Q: A methionine on one of the target's helices lies against several nanobody side chains at once. What surrounds it?

The target, a carrier domain-containing protein from Campylobacterales: MKINLLKKEEKMETKIIKIASELFESNITIESKIGDVENWDSLGQINLFMAIESDLGLSFDPDDVIANDTIKKIIELIDRNKL

The starting nanobody: QVQLVESGGGLVQAGGSLRLSCAASGRTSSILLTGWFRQAPGKEREIVGAIFVTYGLTYYADSVRGRVTISRDYAQNTVYLQMNSLKPEDTAVYYCAAQRGPAGGSARYARNFDYWGQGTQVTVSS

This is the structural model for those sequences.
């Protein structure tokens, strides 16, 4: 049902933002990108994906870790791989 | 639990090379990343670089970029730091450290690492 899909998509966005906010100790939104906060640099980008994999039980290719440098892109990547 | 042992430090002339090793033992399967830090006299520990286990991706601090390489031998549970074109300002005690689980925080900061080796001295003479 579409209601379940909307809840799932909302839950994923909320989960990713929470993981990033805790990791970077900063206010993170869906529009946030690498460089917006001090701890979100190239090292922080890899850290973020590692935390997402660990928390959500996902697996990412290294090229995707480097390329998807906004919260929105990360969510879109996860959604594409689920379909 | 997890024990880390560094080796390979010593005295080397400027322009020379050293390879440091970090051997891990114990419950190593939960290690997500291994970092190399260094501490010069009177300074705080600073990250030199890191290797992330699942991705094979590496990070290098600007102060060493282009001069160091981190690699891993999975069979021996050993991480290497190859240092080339060494300078006197690279003189420091070098530590390896490991982070477990997603609760570690930013890998830039020493306080976020769970396990530490004893350190190995690198001295670069002019």
């Amino acid at each position: 049902m579409k209601i379940n899909l909307l809840k799932k998509e909302e839950k994923m966005e909320t989960k990713i933002i929470k993981i990033a906010s805790e990791l970077f100790e900063s206010n993170i939104t869906i529009e946030s990108k690498i460089g917006d906060v001090e701890n979100w640099d190239s090292l922080g980008q890899i850290n973020l994906f590692m935390a997402i994999e660990s928390d959500l039980g996902l697996s990412f290719d290294p090229d995707d870790v480097i390329a998807n440098d906004t919260i929105k892109k990360i969510i879109e990547l996860i959604d594409r791989n689920k379909l | 639990q997890v024990q880390l042992v560094e080796s390979g430090g010593g005295l080397v002339q400027a322009g020379g090379s050293l390879r440091l090793s970090c051997a891990a033992s114990g419950r190593t399967s939960s290690i997500l990343l291994t970092g190399w830090f260094r501490q010069a006299p009177g300074k705080e520990r600073e990250i030199v670089g890191a290797i992330f286990v699942t991705y094979g991706l590496t990070y290098y601090a600007d102060s060493v970029r282009g001069r160091v390489t981190i690699s891993r031998d999975y069979a021996q549970n050993t991480v290497y730091l190859q240092m080339n074109s060494l300078k006197p300002e690279d003189t420091a005690v070098y530590y390896c450290a490991a982070q477990r689980g997603p609760a570690g925080g930013s890998a830039r900061y020493a306080r976020n690492f769970d396990y530490w080796g004893q350190g190995t001295q690198v001295t670069v003479s002019s």

A: That is Met50, in a hydrophobic patch with Leu43, Ile46, Phe49, Pro62, Val65 and Ile66, bordered by Asn39, Asp41, Asn47 and Glu53. Every structure and binding outcome here is computed, not measured. Numbering runs sequentially along each chain, without an antibody scheme. Replacements are always in the nanobody, and the residues they touch are the target's. Each mutant is built on and compared with the template, the best design so far.

Q: What does Tyr109Glu do, in CDR3?

A: Tyr109 hydrogen-bonds to Asn39. With glutamate, predicted binding is weaker, and no reliable pose emerges. A negative charge may be unwelcome near the target's Glu38 and Asp41.

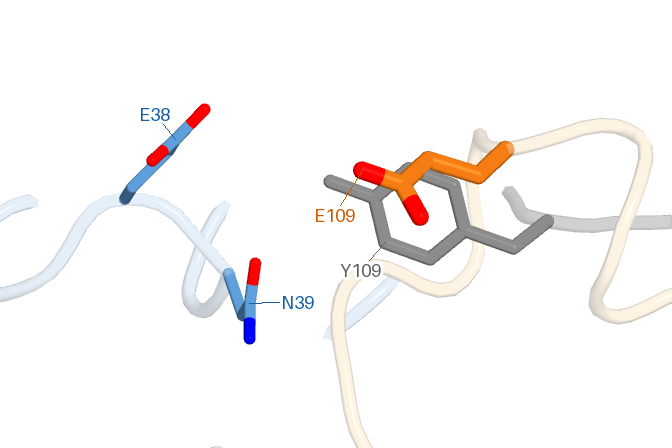
Tyr109Glu beside target Glu38 and Asn39, with the old side chain gray, the new one orange and target residues blue. In every panel, a dashed line is a polar contact in that particular model; the text counts only contacts that most of the models share.

Q: And Tyr59Asn + Arg108Lys + Tyr109Arg?

A: Tyr59 and Arg108 lie against Leu43, Arg108 forms a salt bridge with Asp41, and Tyr109 bonds to Asn39. Predicted binding is far weaker. The mutant has no dependable placement, and the three effects cannot be separated.

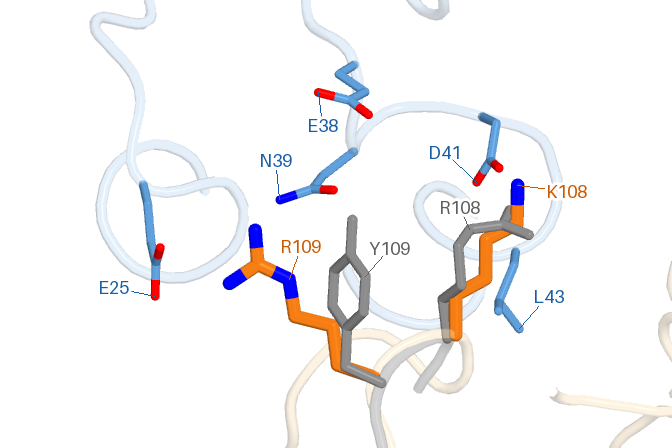
Arg108Lys and Tyr109Arg overlaid on the template's pose, near target Asn39, Asp41 and Leu43.

Q: How about Leu32Val + Tyr59Phe + Pro102Gln + Ala107Ser?

A: Leu32 touches Met50, Tyr59 and Ala107 touch Leu43, and Pro102 grazes Ser54. Ala107's backbone also bonds to Asn47. The combination weakens predicted binding and leaves the pose uncertain. Shorter reach or added polarity beside hydrophobic partners could contribute.

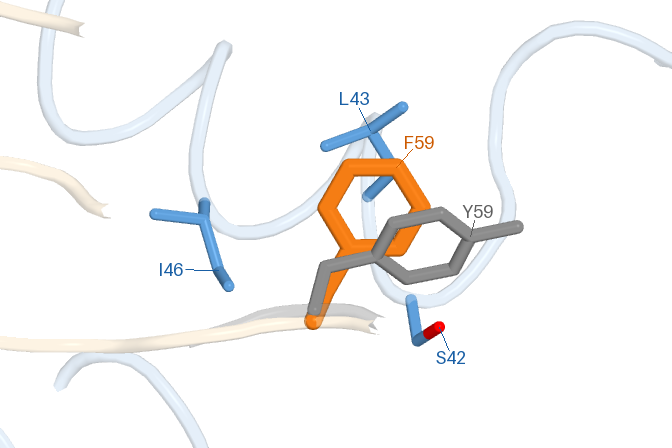
Tyr59Phe overlaid on the template's pose, near target Ser42, Leu43 and Ile46.

Q: What happens with Leu32Phe + Phe52Ile + Thr58Ala?

A: Leu32 meets Met50, Phe52 covers Leu43, Ile46, Asn47 and Met50, and Thr58 skims Ile46. Much weaker binding is predicted, without a trustworthy pose. Reshaping two neighbors of Met50 together may spoil the fit.

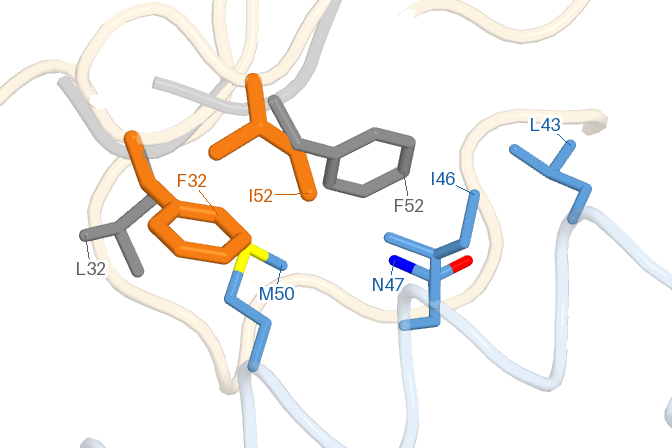
Phe52Ile and Leu32Phe near target Leu43, Ile46, Asn47 and Met50.

Q: And Leu33Ala, in CDR1?

A: Leu33 rests on Met50. Predicted binding weakens. No clear pose remains, and alanine's methyl group is probably too short to cover the methionine.

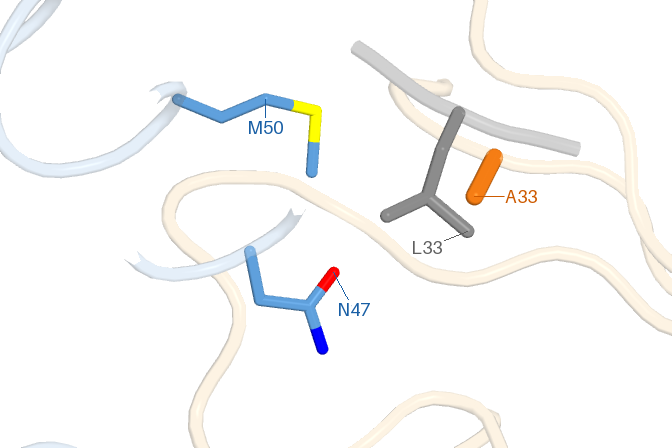
Leu33Ala beside target Asn47 and Met50.

Q: What of Phe52Tyr + Tyr59Phe + Pro102Val + Tyr109Phe?

A: Phe52 sits mid-patch, Tyr59 contacts Leu43, Pro102 brushes Ser54, and Tyr109 bonds to Asn39. Predicted binding becomes much weaker, and the placement is unresolved. Phenylalanine cannot make tyrosine's hydroxyl bond, while position 52 gains a hydroxyl among hydrophobic neighbors; either might matter.

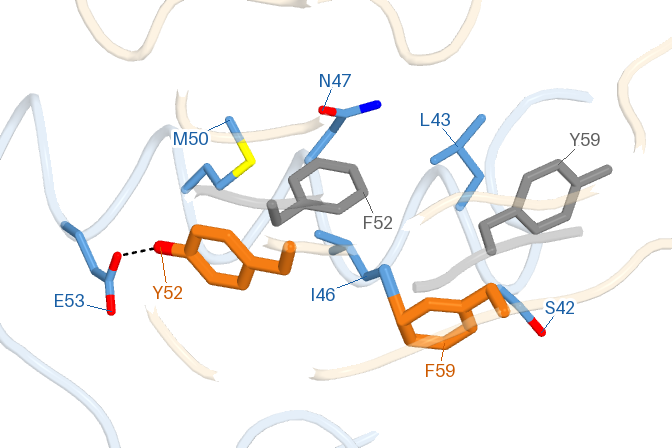
Phe52Tyr and Tyr59Phe near target Leu43, Ile46, Asn47 and Met50.

Q: What does Tyr55Trp do, in CDR2?

A: Tyr55 contacts Ile46, Phe49, Met50, Glu53 and Val65, with hydrogen bonds to Glu53 and the backbones of Phe49 and Met50. Predicted binding is far stronger, and this becomes the template. Tryptophan keeps the packing and the Glu53 bond, reaches Pro62, and trades the old backbone bonds for one to Phe60. Its broader ring probably fills this hollow better while still offering a hydrogen-bond donor.

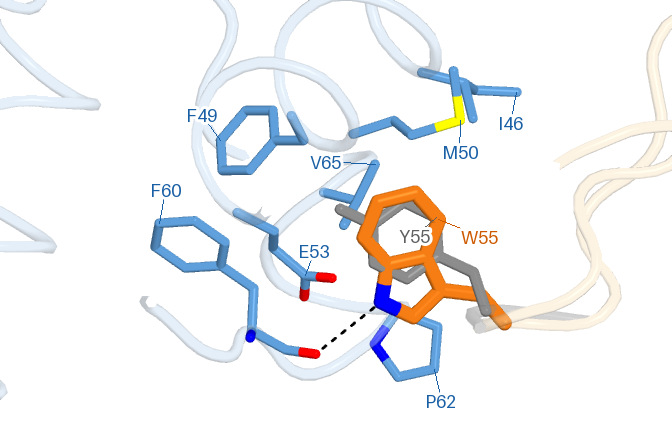
Tyr55Trp among target Ile46, Phe49, Met50, Glu53, Phe60, Pro62 and Val65.

Q: And Ala107Leu?

A: Ala107 touches Leu43 and bonds through its backbone to Asn47. The prediction is for far weaker binding. Leucine contacts both residues but loses that bond. Pro102 gains Met50 and Ala51, and Gly105's backbone bonds to Asn47, while Arg108 leaves Leu43 and Tyr109 loses its Asn39 bond. In this template, the extra bulk seems to displace CDR3 at a net cost.

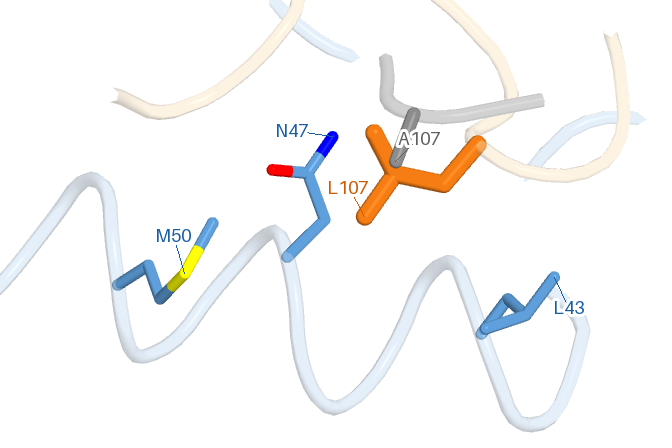
Ala107Leu beside target Leu43, Asn47 and Met50.

Q: How does Phe52Leu + Thr54Ser + Tyr59Ala fare?

A: Phe52 and Tyr59 share Leu43, and Thr54 just reaches Glu53. Predicted binding is much weaker, with no settled pose. Removing both rings may leave Leu43 poorly covered.

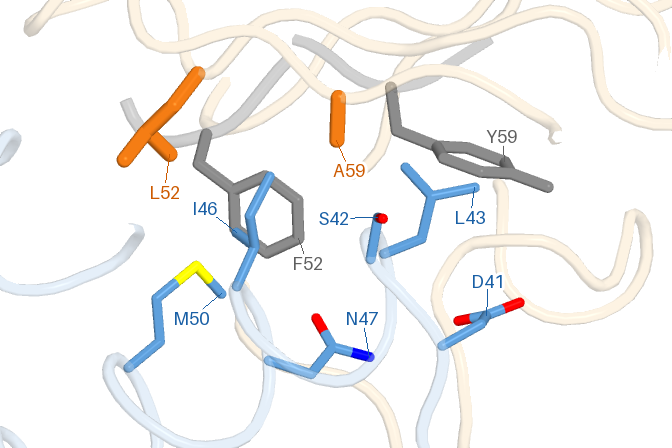
Phe52Leu and Tyr59Ala near target Leu43, Ile46, Asn47 and Met50.

Q: What about Thr58Val + Tyr59Asp + Tyr109His?

A: Thr58 skims Ile46, Tyr59 leans on Leu43, and Tyr109 both packs against and bonds to Asn39. These replacements greatly weaken predicted binding. No reliable pose emerges, though an aspartate near hydrophobic Leu43 and acidic Asp41 is one suspect.

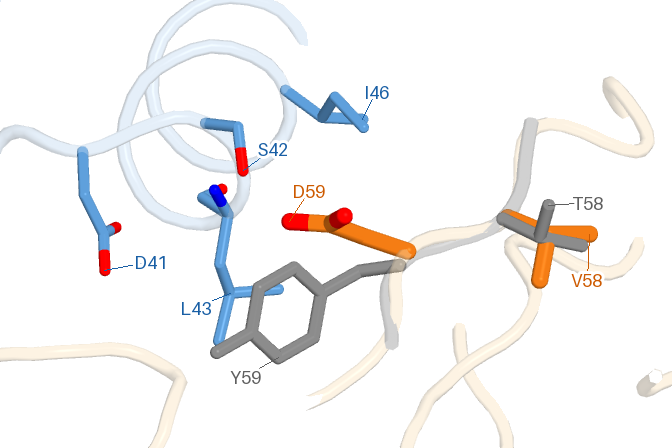
Tyr59Asp and Thr58Val overlaid on the template's pose, near target Asp41, Leu43 and Ile46.

Q: And Thr54Tyr + Trp55Arg + Arg108Tyr?

A: Thr54 grazes Glu53, Trp55 fills the hollow beside Phe49, and Arg108 pairs with Asp41 and touches Leu43. Far weaker binding is predicted, and the pose is uncertain. Arginine is probably a poor substitute for the broad ring, but the Asp41 partner disappears too.

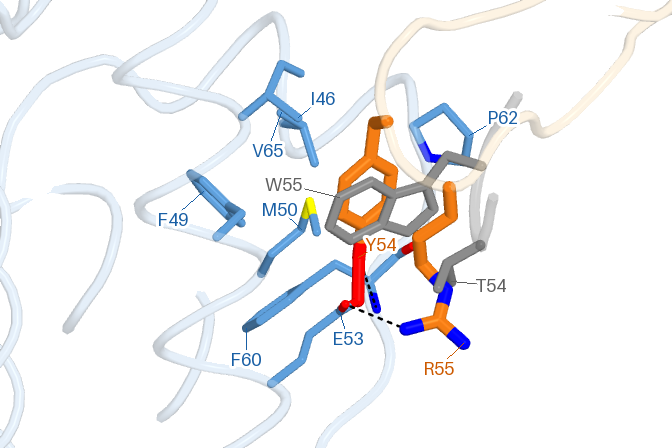
Trp55Arg and Thr54Tyr near target Phe49, Met50, Glu53 and Val65.

Q: What comes of Gly104Pro?

A: Gly104 has no steady contact with the target. Predicted binding turns out much weaker. Proline touches Glu25, Pro102 gains Met50 and Ala51, and Gly105 forms a backbone bond with Leu23. However, Leu33 leaves Met50, Ala107 loses its Asn47 bond, and Arg108 leaves Leu43. Proline's restricted backbone likely bends the loop away from useful contacts.

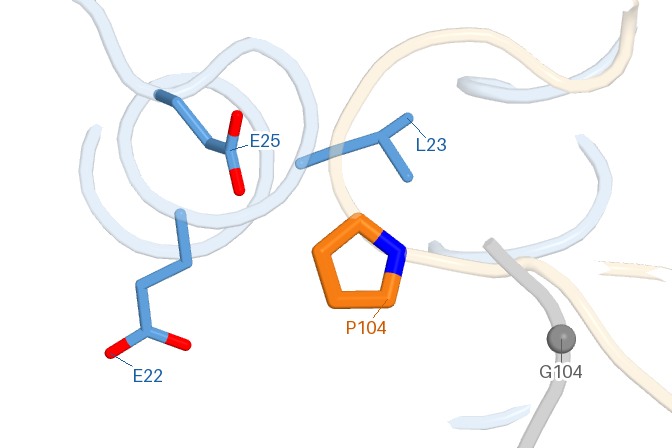
Gly104Pro near target Glu22, Leu23 and Glu25, with the template overlaid on the mutant's pose.

Q: And Phe52Leu + Leu57Ile + Ser106Ala?

A: Phe52 lies mid-patch, Leu57 contacts Ile46, Pro62, Val65 and Ile66, and Ser106 brushes Leu23 and Asn47. Predicted binding is far weaker, with no dependable placement. The hydrophobic character survives, so side-chain shape may be the issue.

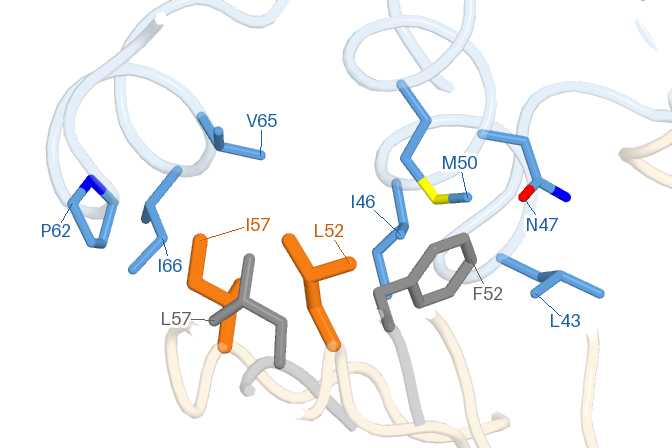
Leu57Ile and Phe52Leu near target Ile46, Met50, Pro62, Val65 and Ile66.

Q: What does Leu33Ile + Ser106His + Arg108Lys do?

A: Leu33 rests on Met50, Ser106 hardly reaches Leu23 and Asn47, and Arg108 engages Asp41 and Leu43. Stronger binding is predicted, and the template takes all three. Ile33 keeps Met50. His106 lies against Phe24, Asn39, Leu43 and Gly44 and bonds to Asn39's backbone, while Lys108 gives up arginine's contacts for a bond to Asn39. Histidine's polar ring plausibly suits this mixed surface, though its contribution is not isolated.

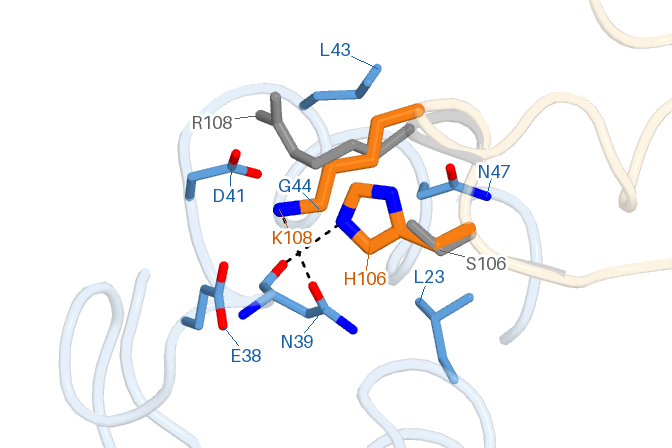
Ser106His and Arg108Lys near target Asn39, Asp41, Leu43 and Gly44.

Q: What about Ile33Pro?

A: Ile33 sits against Met50. This replacement weakens predicted binding. Proline still touches Met50 and His106 gains a bond to Asp41, but Leu32 loses Met50, Phe52 loses Asn47, and His106 loses Phe24. A constrained CDR1 may unsettle the surrounding packing.

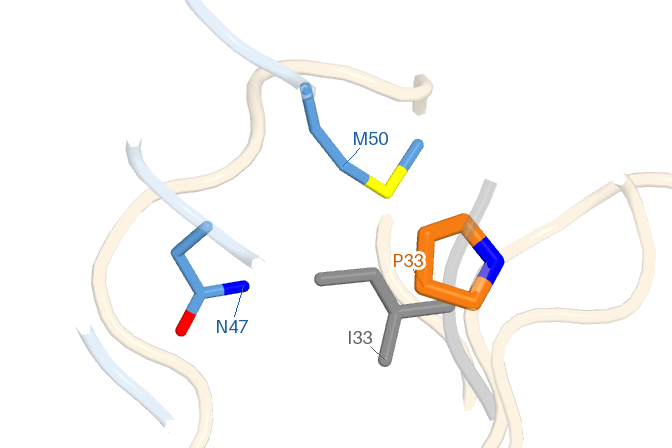
Ile33Pro beside target Asn47 and Met50.

Q: And Ile33Phe + Tyr59Glu + Ala107Ser + Lys108Tyr?

A: Ile33 meets Met50, Tyr59 and Ala107 meet Leu43, Ala107's backbone bonds to Asn47, and Lys108 bonds to Asn39. Predicted binding is much weaker, and no clear pose forms. Exchanging a positive charge for a negative one near an acidic edge could contribute.

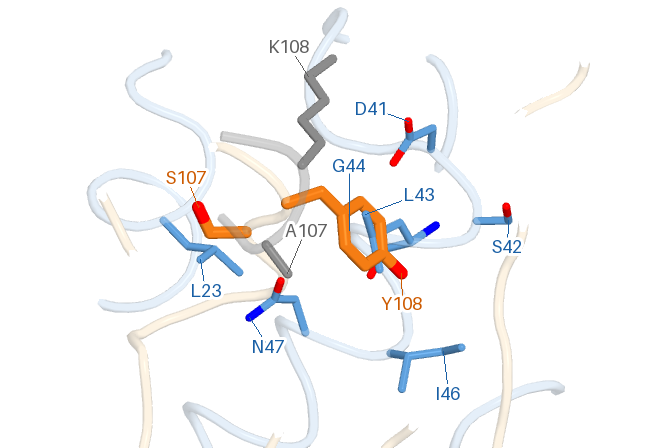
Lys108Tyr and Ala107Ser overlaid on the template's pose, near target Asp41, Leu43 and Asn47.

Q: How does Phe52Ser + Thr54Lys + Gln99Leu + Ala107Leu fare?

A: Phe52 covers Leu43, Ile46, Asn47 and Met50, Thr54 grazes Glu53, Gln99 grazes Met50, and Ala107 holds Leu43 and Asn47. Predicted binding is stronger, and all four are kept.

The pose shifts. Ser52 only skims Ile46 and Leu99 only skims Met50, but Lys54 forms a salt bridge with Glu53 and bonds to Ser59. Leu107 packs against Leu43 and Asn47 without the backbone bond. Trp55 gains Asp61 and Pro102 gains Met50 and Ala51, while His106 loses Phe24, Gly44 and its Asn39 backbone bond. Ala107Leu alone weakened predicted binding in an earlier template, so shrinking residue 52 may make room for it. No single replacement can take the credit.

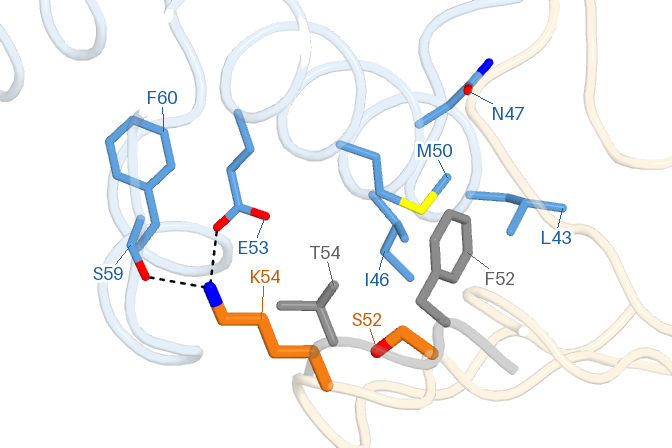
Phe52Ser and Thr54Lys near target Ile46, Met50, Glu53 and Ser59.

Q: Which design is best overall?

A: That last mutant, with a confidently modelled interface and far stronger predicted binding than the start. It carries Leu33Ile + Phe52Ser + Thr54Lys + Tyr55Trp + Gln99Leu + Ser106His + Ala107Leu + Arg108Lys.

Its sequence: QVQLVESGGGLVQAGGSLRLSCAASGRTSSILITGWFRQAPGKEREIVGAISVKWGLTYYADSVRGRVTISRDYAQNTVYLQMNSLKPEDTAVYYCAALRGPAGGHLKYARNFDYWGQGTQVTVSS

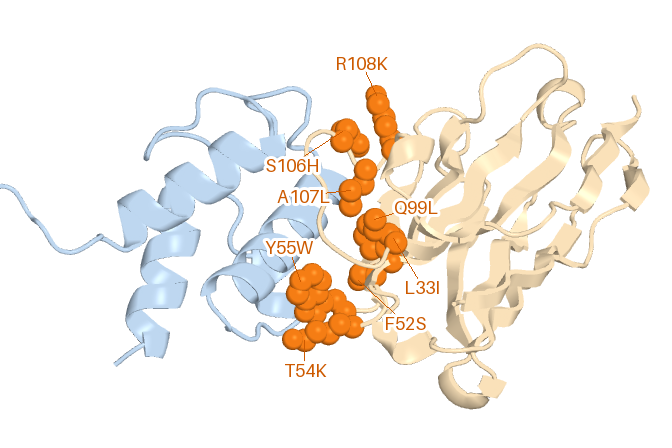
The final complex, target pale blue and nanobody pale orange, with side chains that differ from the start as orange spheres.

Q: What does this target want from a binder?

A: The predictions favor broad hydrophobic coverage with polar partners at the rim. The clearest preference is tryptophan at nanobody position 55, spanning the target's Ile46, Phe49, Met50 and Val65 and bonding to Phe60's backbone. Beside it, Leu57 covers Pro62 and Ile66. Aliphatic side chains at 32 and 33, along with Pro102, enclose Met50, while Tyr59 and Leu107 cover Leu43. At the rim, Lys54 pairs with Glu53 and His106 bonds to Asp41, and the CDR3 backbone bonds to Asn47 and Leu23.

The predictions disfavor alanine or proline at 33, proline at 104 and glutamate at 109. Every mutant replacing Tyr59 has weaker predicted binding, though always with other changes. Positions 52 and 107 are best considered together: phenylalanine with alanine and serine with leucine each appear in a template, whereas both large side chains together are disfavored in the one setting tried.